Client: What is the target, and where is the site?

Consultant: It is the bMERB domain of mouse [F-actin]-monooxygenase MICAL2. The site is a helical surface mixing hydrophobic, polar and charged side chains.

Client: Here is the target sequence: KQEELKRLHKAQAIQRQLEEVEERQRTLAIQGVKLEKVLRGEAADSGTQDEAQLLQEWFKLVLEKNKLMRYESELLIMAQELELEDHQSRLEQKLRQKMLKDEGQKDENDLKEEQEIFEEMMQVIEQRNKLVDSLEEQRVKERTQDQHFEN

And the starting nanobody: EVQLVESGGGLVQAGGSLRLSCAASGFTFRAYGMGWYRQAPGKQRVVVASITLLDRTDYSNSVKGRFTISRDNAKNTVYLQMNSLKPEDTAVYYCAKARLFGPLDDESDVDYWGQGTQVTVSS

Structure prediction before any mutation:
Amino acid sequence: KQEELKRLHKAQAIQRQLEEVEERQRTLAIQGVKLEKVLRGEAADSGTQDEAQLLQEWFKLVLEKNKLMRYESELLIMAQELELEDHQSRLEQKLRQKMLKDEGQKDENDLKEEQEIFEEMMQVIEQRNKLVDSLEEQRVKERTQDQHFEN
Amino acid sequence: EVQLVESGGGLVQAGGSLRLSCAASGFTFRAYGMGWYRQAPGKQRVVVASITLLDRTDYSNSVKGRFTISRDNAKNTVYLQMNSLKPEDTAVYYCAKARLFGPLDDESDVDYWGQGTQVTVSS
């Protein structure tokens, strides 16, 4: 139960962070449209001073958008892992309840159900391992790209 | 602003099929569980099907084998394919966005509701 509460809090935190990322992405998209109109000379009140400064702002917006996209991807992988962890916990609870009942009088249907739960648990564990590997691969890829540009 | 817009309901004869759609906007669709609930006349709204962010599905016993829930994250849309319809399936069907990743079991798991679409199955 305490473990379940910790997973709930983690899930709510990730969802809050995803909402913040999406809100910032929306803001950047609006700013990008405004800058495009100014750079094309389509703004009603251009007031544009220096095209080089506006292009620099555009480039900074593009960089922030890409950073937010990578962060969003990482958050979604973490969310998927939490969903699988919760599912595994529910399967473990089901199996325990079945094992507590009438151990000496289990019929063929009971044994089949227990085997099906166990098989599903094994598949969940494999899926969780793949997600962890995927996250690590993404983080290594991002580090290599950042180091390349620093040189 | 979260919006859930259902479509695809209507009148159909028993044994027929319908496909419901729910177009979602205003939130990060792929990060949340989604589901379909229904409310028959004079009854409480109950879960019909749910789908998690990883496409793991659950169904009520009354619709297992006949209904299929799916989602398309590129279109921000969740679907309910309803086959072998019975008069007992007559209800208003509601699209639901979960508070979390899923699954959906009861109304307390729902963050936002659609306005509903009527499905009527004649005998």
């Amino acid at each position: 139960k305490q473990e379940e509460l910790k997973r709930l809090h983690k899930a709510q935190a990730i969802q809050r962070q995803l909402e913040e990322v999406e809100e910032r992405q929306r803001t950047l998209a609006i700013q990008g449209v405004k800058l495009e109109k100014v750079l094309r000379g389509e703004a009603a009140d251009s007031g544009t001073q220096d095209e080089a400064q506006l292009l620099q702002e555009w480039f900074k917006l593009v960089l922030e958008k890409n950073k937010l996209m990578r962060y969003e991807s990482e958050l979604l992988i973490m969310a998927q892992e939490l969903e699988l962890e919760d599912h595994q916990s529910r399967l473990e609870q089901k199996l325990r309840q079945k094992m507590l009942k009438d151990e000496g009088q289990k019929d063929e249907n009971d044994l089949k159900e227990e085997q099906e739960i166990f098989e599903e648990m094994m598949q969940v564990i494999e899926q969780r391992n793949k997600l962890v590997d995927s996250l690590e691969e993404q983080r290594v890829k991002e580090r290599t790209q950042d180091q390349h540009f620093e040189n | 602003e979260v919006q859930l817009v259902e479509s695809g309901g209507g009148l159909v004869q028993a044994g027929g099929s319908l496909r419901l759609s729910c177009a979602a906007s205003g939130f990060t669709f792929r990060a949340y569980g989604m589901g379909w609930y229904r409310q028959a006349p004079g009854k409480q709204r109950v879960v019909v099907a749910s789908i998690t962010l990883l496409d793991r599905t659950d169904y009520s016993n009354s619709v297992k084998g006949r209904f299929t829930i799916s989602r398309d994250n590129a279109k921000n849309t969740v679907y309910l394919q309803m086959n072998s319809l019975k008069p007992e399936d007559t209800a208003v069907y509601y699209c639901a966005k979960a508070r979390l990743f899923g699954p959906l079991d009861d109304e307390s798991d729902v963050d936002y509701w659609g306005q509903g679409t009527q499905v009527t199955v004649s005998s």

How should I read the comparisons?

Consultant: Every gain, loss or tie, like every structure, is computed rather than measured. Each round mutates the best design so far, called the template. Numbering runs sequentially along each chain, without an antibody scheme. Mutated residues are always the binder's, and their contact partners are the target's.

Client: What happens with Tyr32His, Leu53Phe and Phe101Ile?

Consultant: In CDR1, Tyr32 touches Gln15 and hydrogen-bonds to Glu19. Leu53 in CDR2 meets Ala79, Gln80 and Glu83, and Phe101 in CDR3 meets Ala11, Leu82 and Glu83. The predicted effect is probably negative. The nanobody docks differently, with His32 against Leu8, Phe53 reaching Ala11 and Gln15, and Ile101 trading Ala11 for Asp86. No single mutation can be blamed.

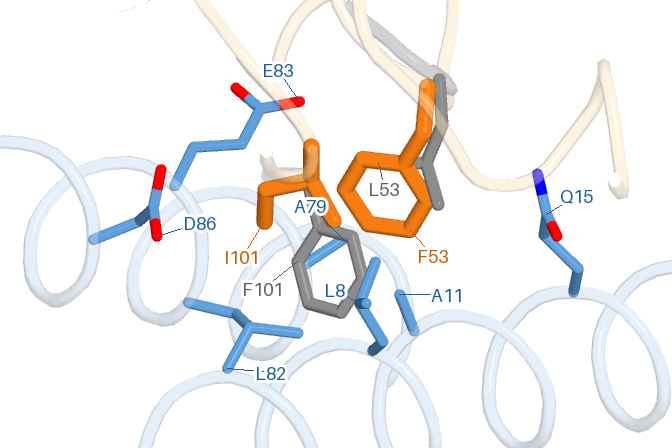
Phe101Ile and Leu53Phe near target Ala11, Gln15 and Glu83, with the old binder overlaid on the new pose, old side chains gray, new ones orange and target residues blue. These views use one predicted model apiece and draw its polar contacts as dashes; the text counts only contacts that most of the models share.

Client: And Ala31Trp, Thr52Arg and Asp105Trp?

Consultant: Ala31 grazes Gln15, Leu18 and Leu76, Thr52 rests on Glu83, and Asp105 brushes Arg90. The modelled interface deteriorates sharply. No reliable placement emerges, so crowding by three larger side chains is only a guess.

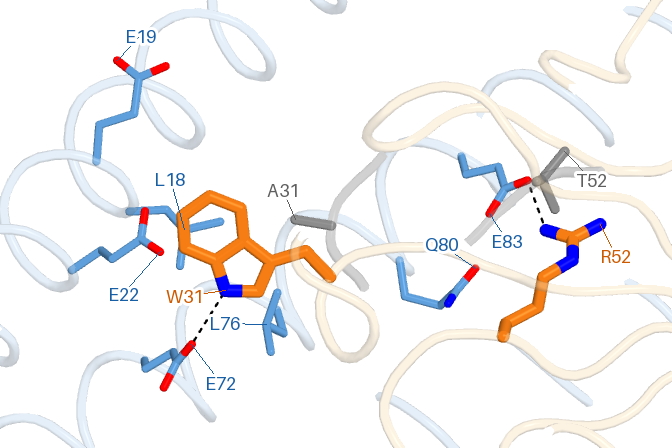
Ala31Trp and Thr52Arg, with target Leu18, Leu76 and Glu83.

Client: What about Phe27Lys, Tyr32Thr and Arg56Asn?

Consultant: Phe27 skims Glu22, Tyr32 engages Gln15 and Glu19, and Arg56 in CDR2 has a salt bridge to Glu83 and a hydrogen bond to His87. The predicted effect is negative. Lys27 pairs with Glu23 and makes a backbone hydrogen bond to Arg26, but Thr32 hardly reaches Gln15 and Asn56 has no stable partner. The losses seem to outweigh the gains.

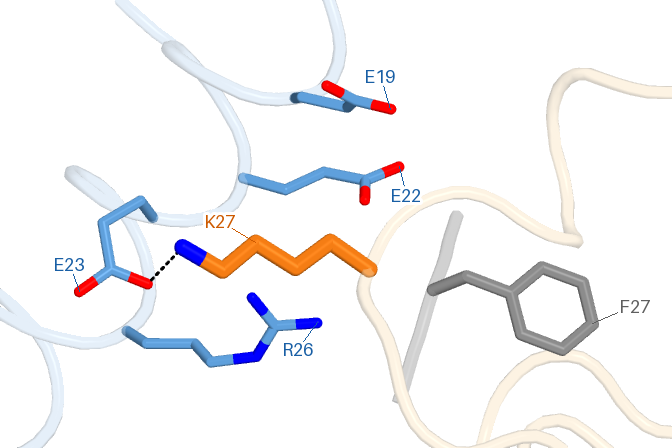
Phe27Lys beside target Glu22, Glu23 and Arg26.

Client: How do Tyr32Leu, Leu54Arg and Arg56Gln fare?

Consultant: Tyr32 and Arg56 have those same partners, while Leu54 lies against Gln80 and Leu84. The modelled interface probably deteriorates. Arg54 takes over the Glu83 salt bridge and Gln56 hydrogen-bonds to Glu120. Leu32 keeps Gln15 but has no hydroxyl to offer Glu19, which may contribute.

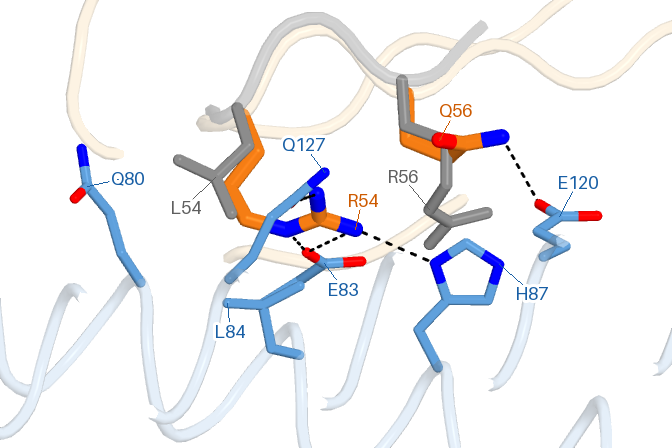
Leu54Arg and Arg56Gln among target Glu83, His87, Glu120 and Gln127.

Client: What of Leu53Ile, Leu100Phe and Pro103Leu?

Consultant: Leu53 sits on Ala79, Gln80 and Glu83. In CDR3, Leu100 touches Leu8, Ala11 and Gln15, and Pro103 touches Arg90. The predicted effect is positive, and this becomes the template. Ile53 keeps the same neighbours and Leu103 makes no lasting contact. Phe100 spans Arg7, Leu8, Ala11, Leu82 and Asp86, so its broad ring may help by bridging two helices.

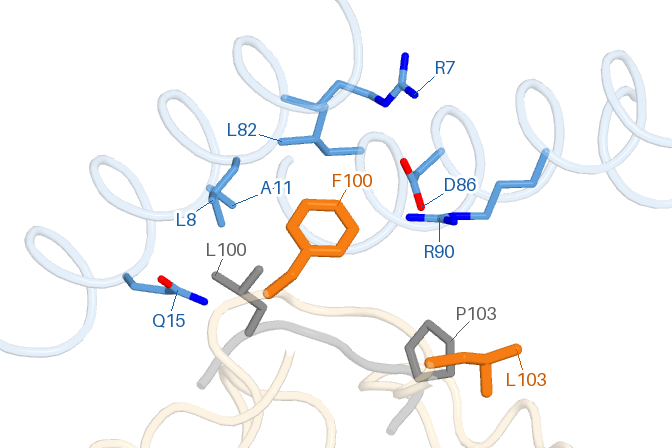
Leu100Phe and Pro103Leu, with target Leu8, Leu82, Asp86 and Arg90.

Client: What does Phe100Leu do alone?

Consultant: It removes the ring from that patch between Leu8 and Leu82. The predicted effect is strongly negative. Leu100 holds only Leu8, which suggests that phenylalanine contributes much of the previous round's gain.

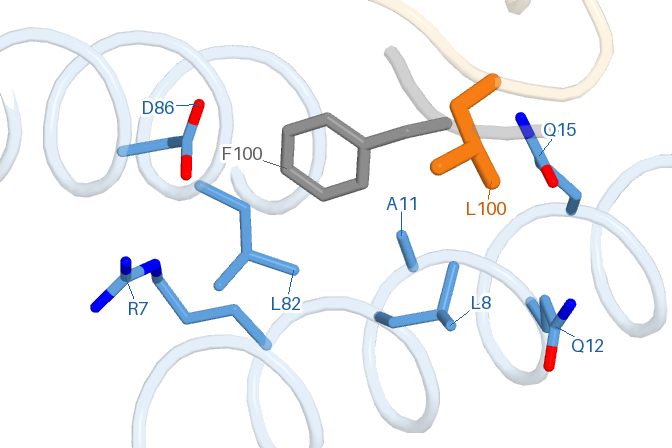
Phe100Leu facing target Arg7, Leu8, Ala11 and Leu82.

Client: And Arg30Ser?

Consultant: Arg30 in CDR1 forms salt bridges with Glu22 and Glu72 and leans on Leu76. The modelled interface deteriorates. Ser30 only grazes Leu76, apparently lacking the reach and positive charge that suit this acidic patch.

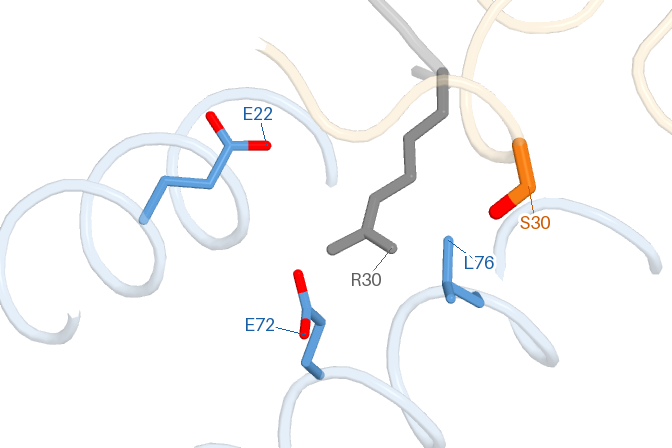
Arg30Ser near target Glu22, Glu72 and Leu76.

Client: What follows from Tyr32Arg, Thr52Ser and Leu54Asn?

Consultant: In this template, Tyr32 rests on Gln15, Thr52 hydrogen-bonds to Glu83, and Leu54 covers Gln80 and Leu84. The modelled interface improves, and all three mutations carry forward. Arg32 only skims Gln15 and Glu19, Ser52 keeps the Glu83 bond, and Asn54 adds hydrogen bonds to Gln80 and Glu83. This round cannot apportion the credit.

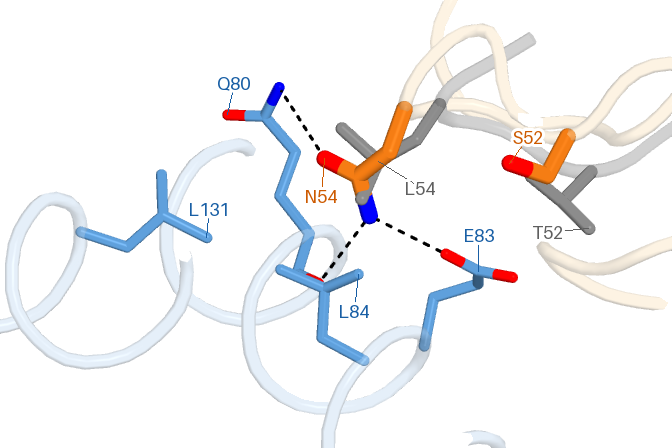
Leu54Asn and Thr52Ser against target Gln80, Glu83 and Leu84.

Client: What about Asn54Leu by itself?

Consultant: Asn54 bonds to Glu83 and to Gln80, including its backbone. The predicted effect is roughly neutral, and the template stays. Leu54 still contacts Gln80 and Leu84 without those bonds, so they are unlikely to explain the preceding gain alone.

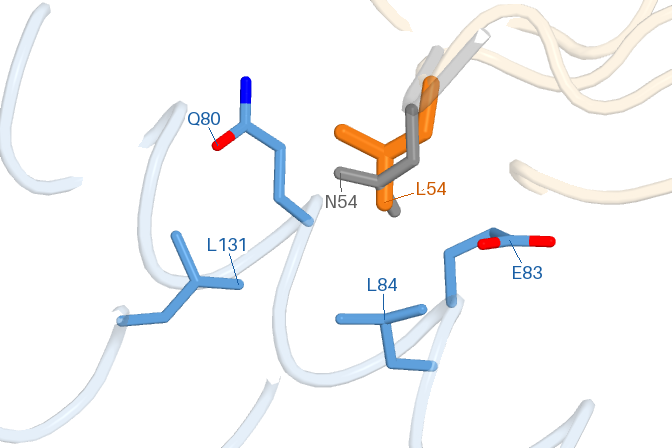
Asn54Leu beside target Gln80, Glu83 and Leu84.

Client: And Ile53Leu, Asn54His and Phe101Val together?

Consultant: Ile53 and Asn54 sit around Gln80 and Glu83, while Phe101 touches Ala11, Ile14, Gln15, Ala79 and Glu83. The modelled interface holds about level, so the template stands. Leu53 keeps the same partners, His54 retains only Gln80, and Val101 only Glu83. New contacts from binder Thr28 and Arg30 to target Glu22 may compensate.

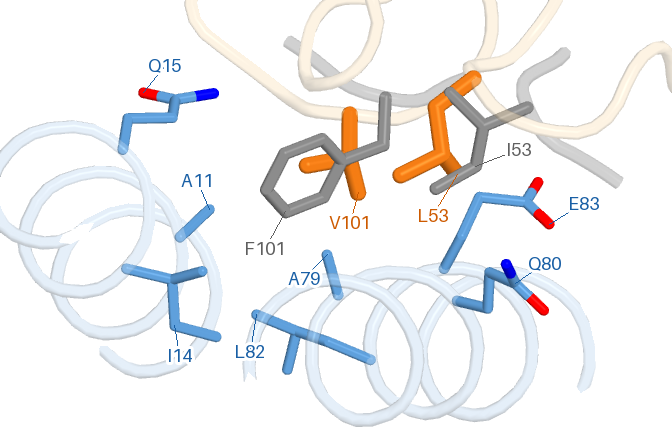
Phe101Val and Ile53Leu, with target Ala11, Ile14, Ala79 and Glu83.

Client: How does Arg32Ser fare?

Consultant: Arg32 makes only glancing contact with Gln15 and Glu19. Here the predicted effect is positive, giving a new template. Ser32 itself hardly touches Gln15, but binder Ala31 gains a backbone hydrogen bond to it, and binder Thr28 settles against Leu18 and Glu22. A small residue may let CDR1 seat better.

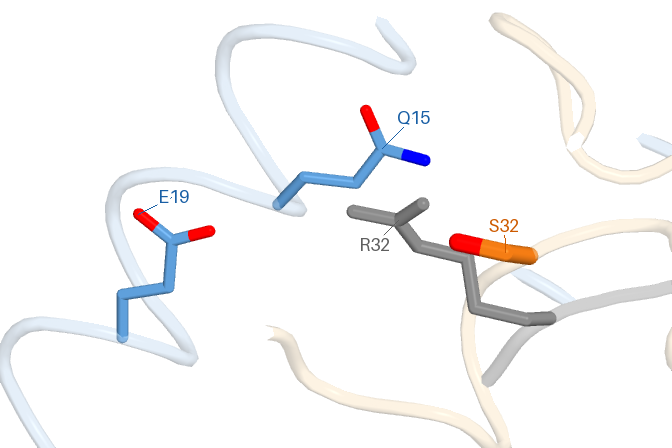
Arg32Ser near target Gln15 and Glu19.

Client: What about Ser52Tyr?

Consultant: Ser52 lies against Glu83. The modelled interface deteriorates greatly. Tyr52 still touches Glu83, but binder Asn54 loses its bonds to Gln80, and binder Ala31 its bond to Gln15. The bulky ring plausibly pushes the loops out of position.

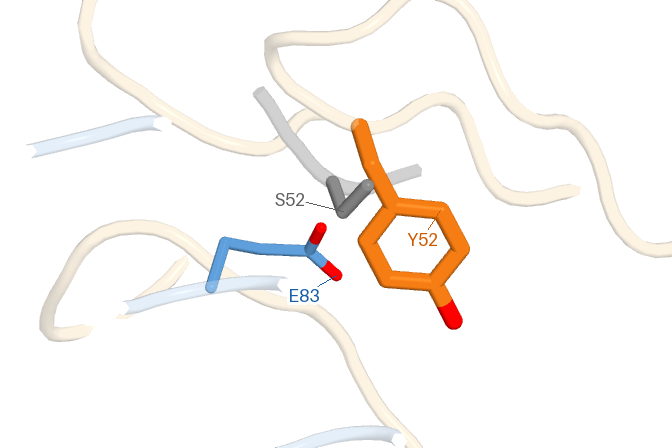
Ser52Tyr beside target Glu83.

Client: And Thr28Met, Ser32Gln and Asn54Lys?

Consultant: Thr28 touches Leu18 and hydrogen-bonds to Glu22, Ser32 brushes Gln15, and Asn54 bonds to Gln80 and Glu83. A large negative effect is predicted. Met28 lies on Leu18, Glu19 and Glu22, Gln32 still only brushes Gln15, and Lys54 meets Leu76 and Gln80. Lost hydrogen bonds or added bulk could be responsible.

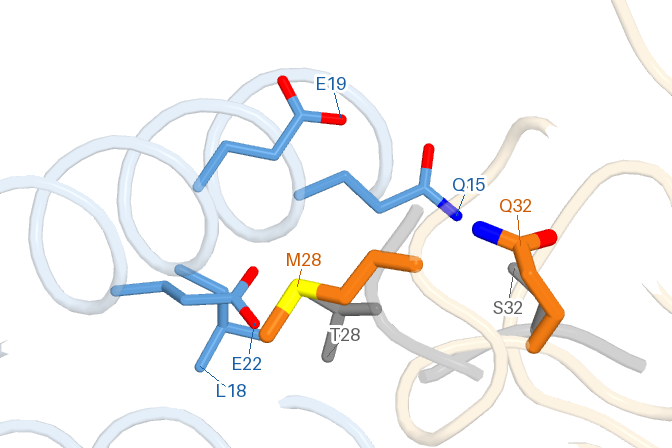
Thr28Met and Ser32Gln along target Gln15, Leu18, Glu19 and Glu22.

Client: What happens with Arg30Gly, Arg99Thr and Phe100Leu?

Consultant: Arg30 engages Glu72 and Leu76, Arg99 skims Leu8 and Gln15, and Phe100 bridges the helices. The modelled interface deteriorates severely. The nanobody adopts another pose, with Gly30 out of contact, Thr99 bonding to Glu36, and Leu100 on Trp58 and Lys65. Removing contacts in two loops at once probably unsettles the original placement.

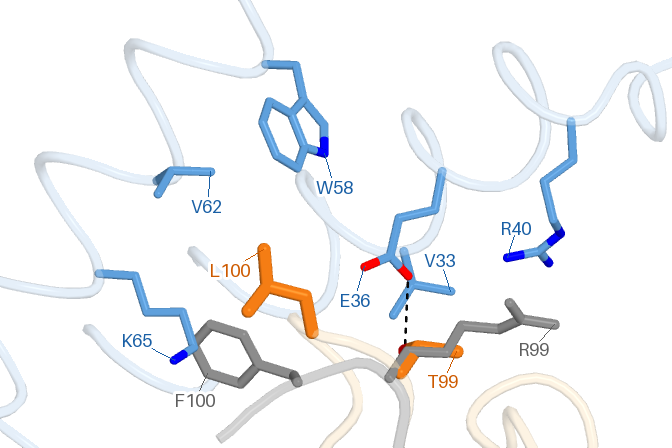
Phe100Leu and Arg99Thr near target Glu36, Trp58 and Lys65, with the old binder overlaid on the new pose.

Client: What does Arg56Asn do alone?

Consultant: Arg56 pairs with Glu83 and hydrogen-bonds to His87. The prediction is essentially unchanged, and the template keeps arginine. Asn56 bonds to Gln127 instead, so the salt bridge looks dispensable in this setting.

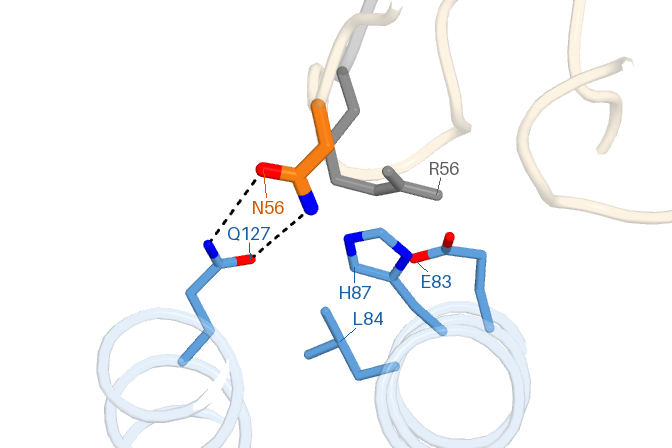
Arg56Asn among target Glu83, His87 and Gln127.

Client: And Phe101Met?

Consultant: Phe101 nestles among Ala11, Ile14, Gln15, Ala79, Leu82 and Glu83. The predicted effect is about neutral, leaving the template as it is. Met101 keeps all those neighbours except Gln15, suggesting that a flexible hydrophobic chain can stand in for the ring.

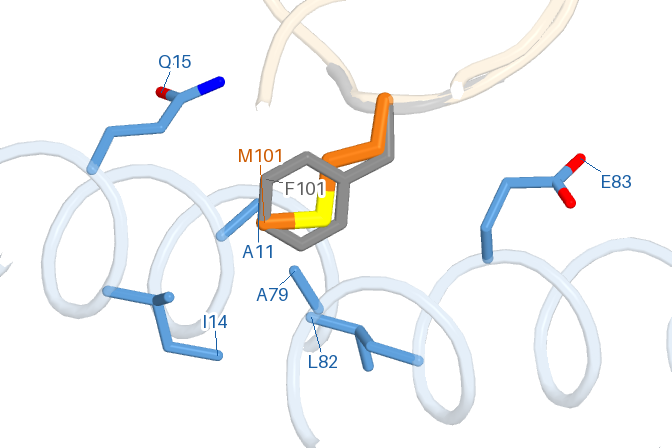
Phe101Met between target Ala11, Ile14, Ala79 and Leu82.

Client: How about Phe100Lys?

Consultant: Phe100 covers Arg7, Leu8, Ala11, Leu82, Glu83 and Asp86. The predicted effect is negative. Lys100 gives up that packing and brings its positive charge close to Arg90, where repulsion is likely.

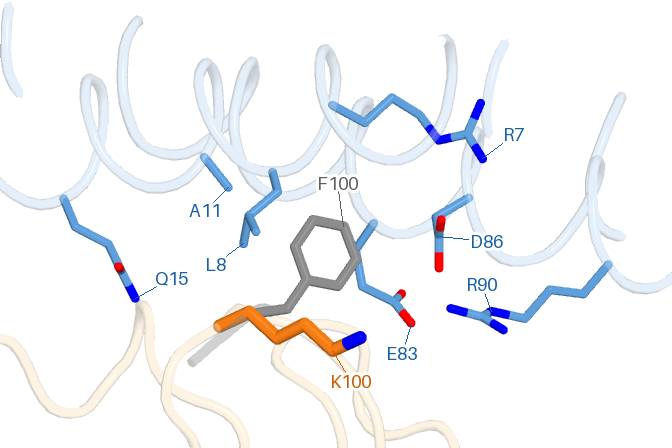
Phe100Lys, with target Leu8, Asp86 and Arg90.

Client: And Ser32Arg, Asp55Gly and Phe100Gly?

Consultant: Ser32 grazes Gln15, Asp55 in CDR2 has no stable partner, and Phe100 covers the same patch. The modelled interface comes out about even, and the template stays. Arg32 rests on Gln15, Gly55 remains free, and Gly100 just brushes Leu8 and Gln15. These contacts do not explain why losing the ring is tolerated here.

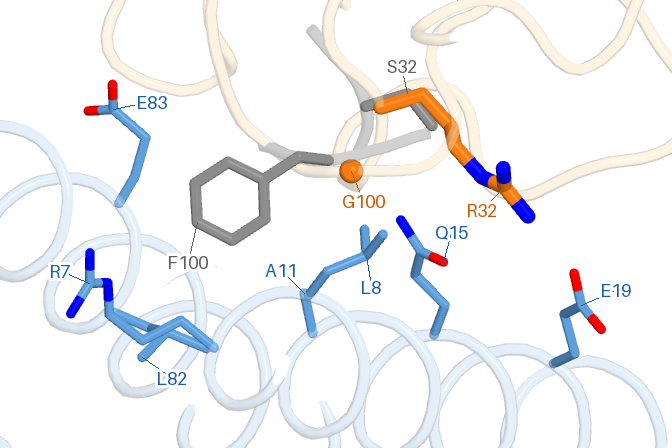
Phe100Gly and Ser32Arg near target Leu8, Gln15 and Glu19.

Client: Which design ranks best overall?

Consultant: The template made by Arg32Ser, whose sequence is: EVQLVESGGGLVQAGGSLRLSCAASGFTFRASGMGWYRQAPGKQRVVVASISINDRTDYSNSVKGRFTISRDNAKNTVYLQMNSLKPEDTAVYYCAKARFFGLLDDESDVDYWGQGTQVTVSS

Relative to the start, it carries Tyr32Ser, Thr52Ser, Leu53Ile, Leu54Asn, Leu100Phe and Pro103Leu. Its modelled interface improves greatly on the starting one and is predicted with confidence.

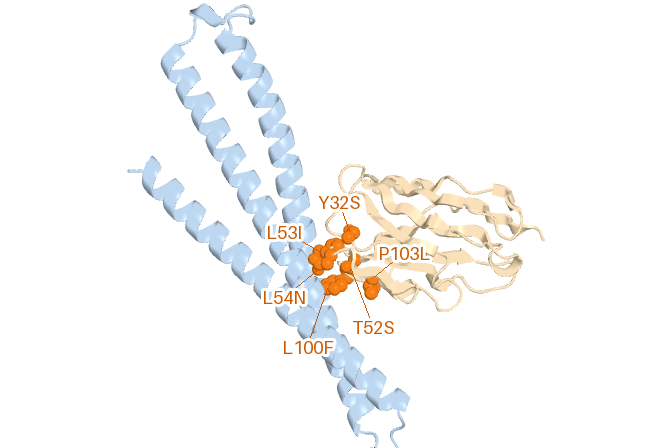
The whole final complex, with the target pale blue, the binder pale orange and side chains that differ from the start as orange spheres.

Client: So what does this target want from a binder?

Consultant: The predictions favor hydrophobic CDR3 side chains across target Leu8, Ala11 and Leu82. At binder position 100, phenylalanine beats leucine and lysine, although glycine is tolerated in one combination. Position 101 accepts phenylalanine or methionine.

In CDR1, they favor Arg30 facing target Glu72, and a small serine over arginine at 32. Binder Thr28 hydrogen-bonds to target Glu22, though its contribution is never isolated.

In CDR2, they favor a small residue at 52 and isoleucine or leucine at 53, both against target Glu83. Position 54 takes asparagine or leucine, and 56 takes arginine or asparagine, so a hydrogen bond or salt bridge need not bring an advantage. The predictions chiefly warn against bulk at 52, losing the long cationic side chain at 30, and placing leucine or lysine at 100.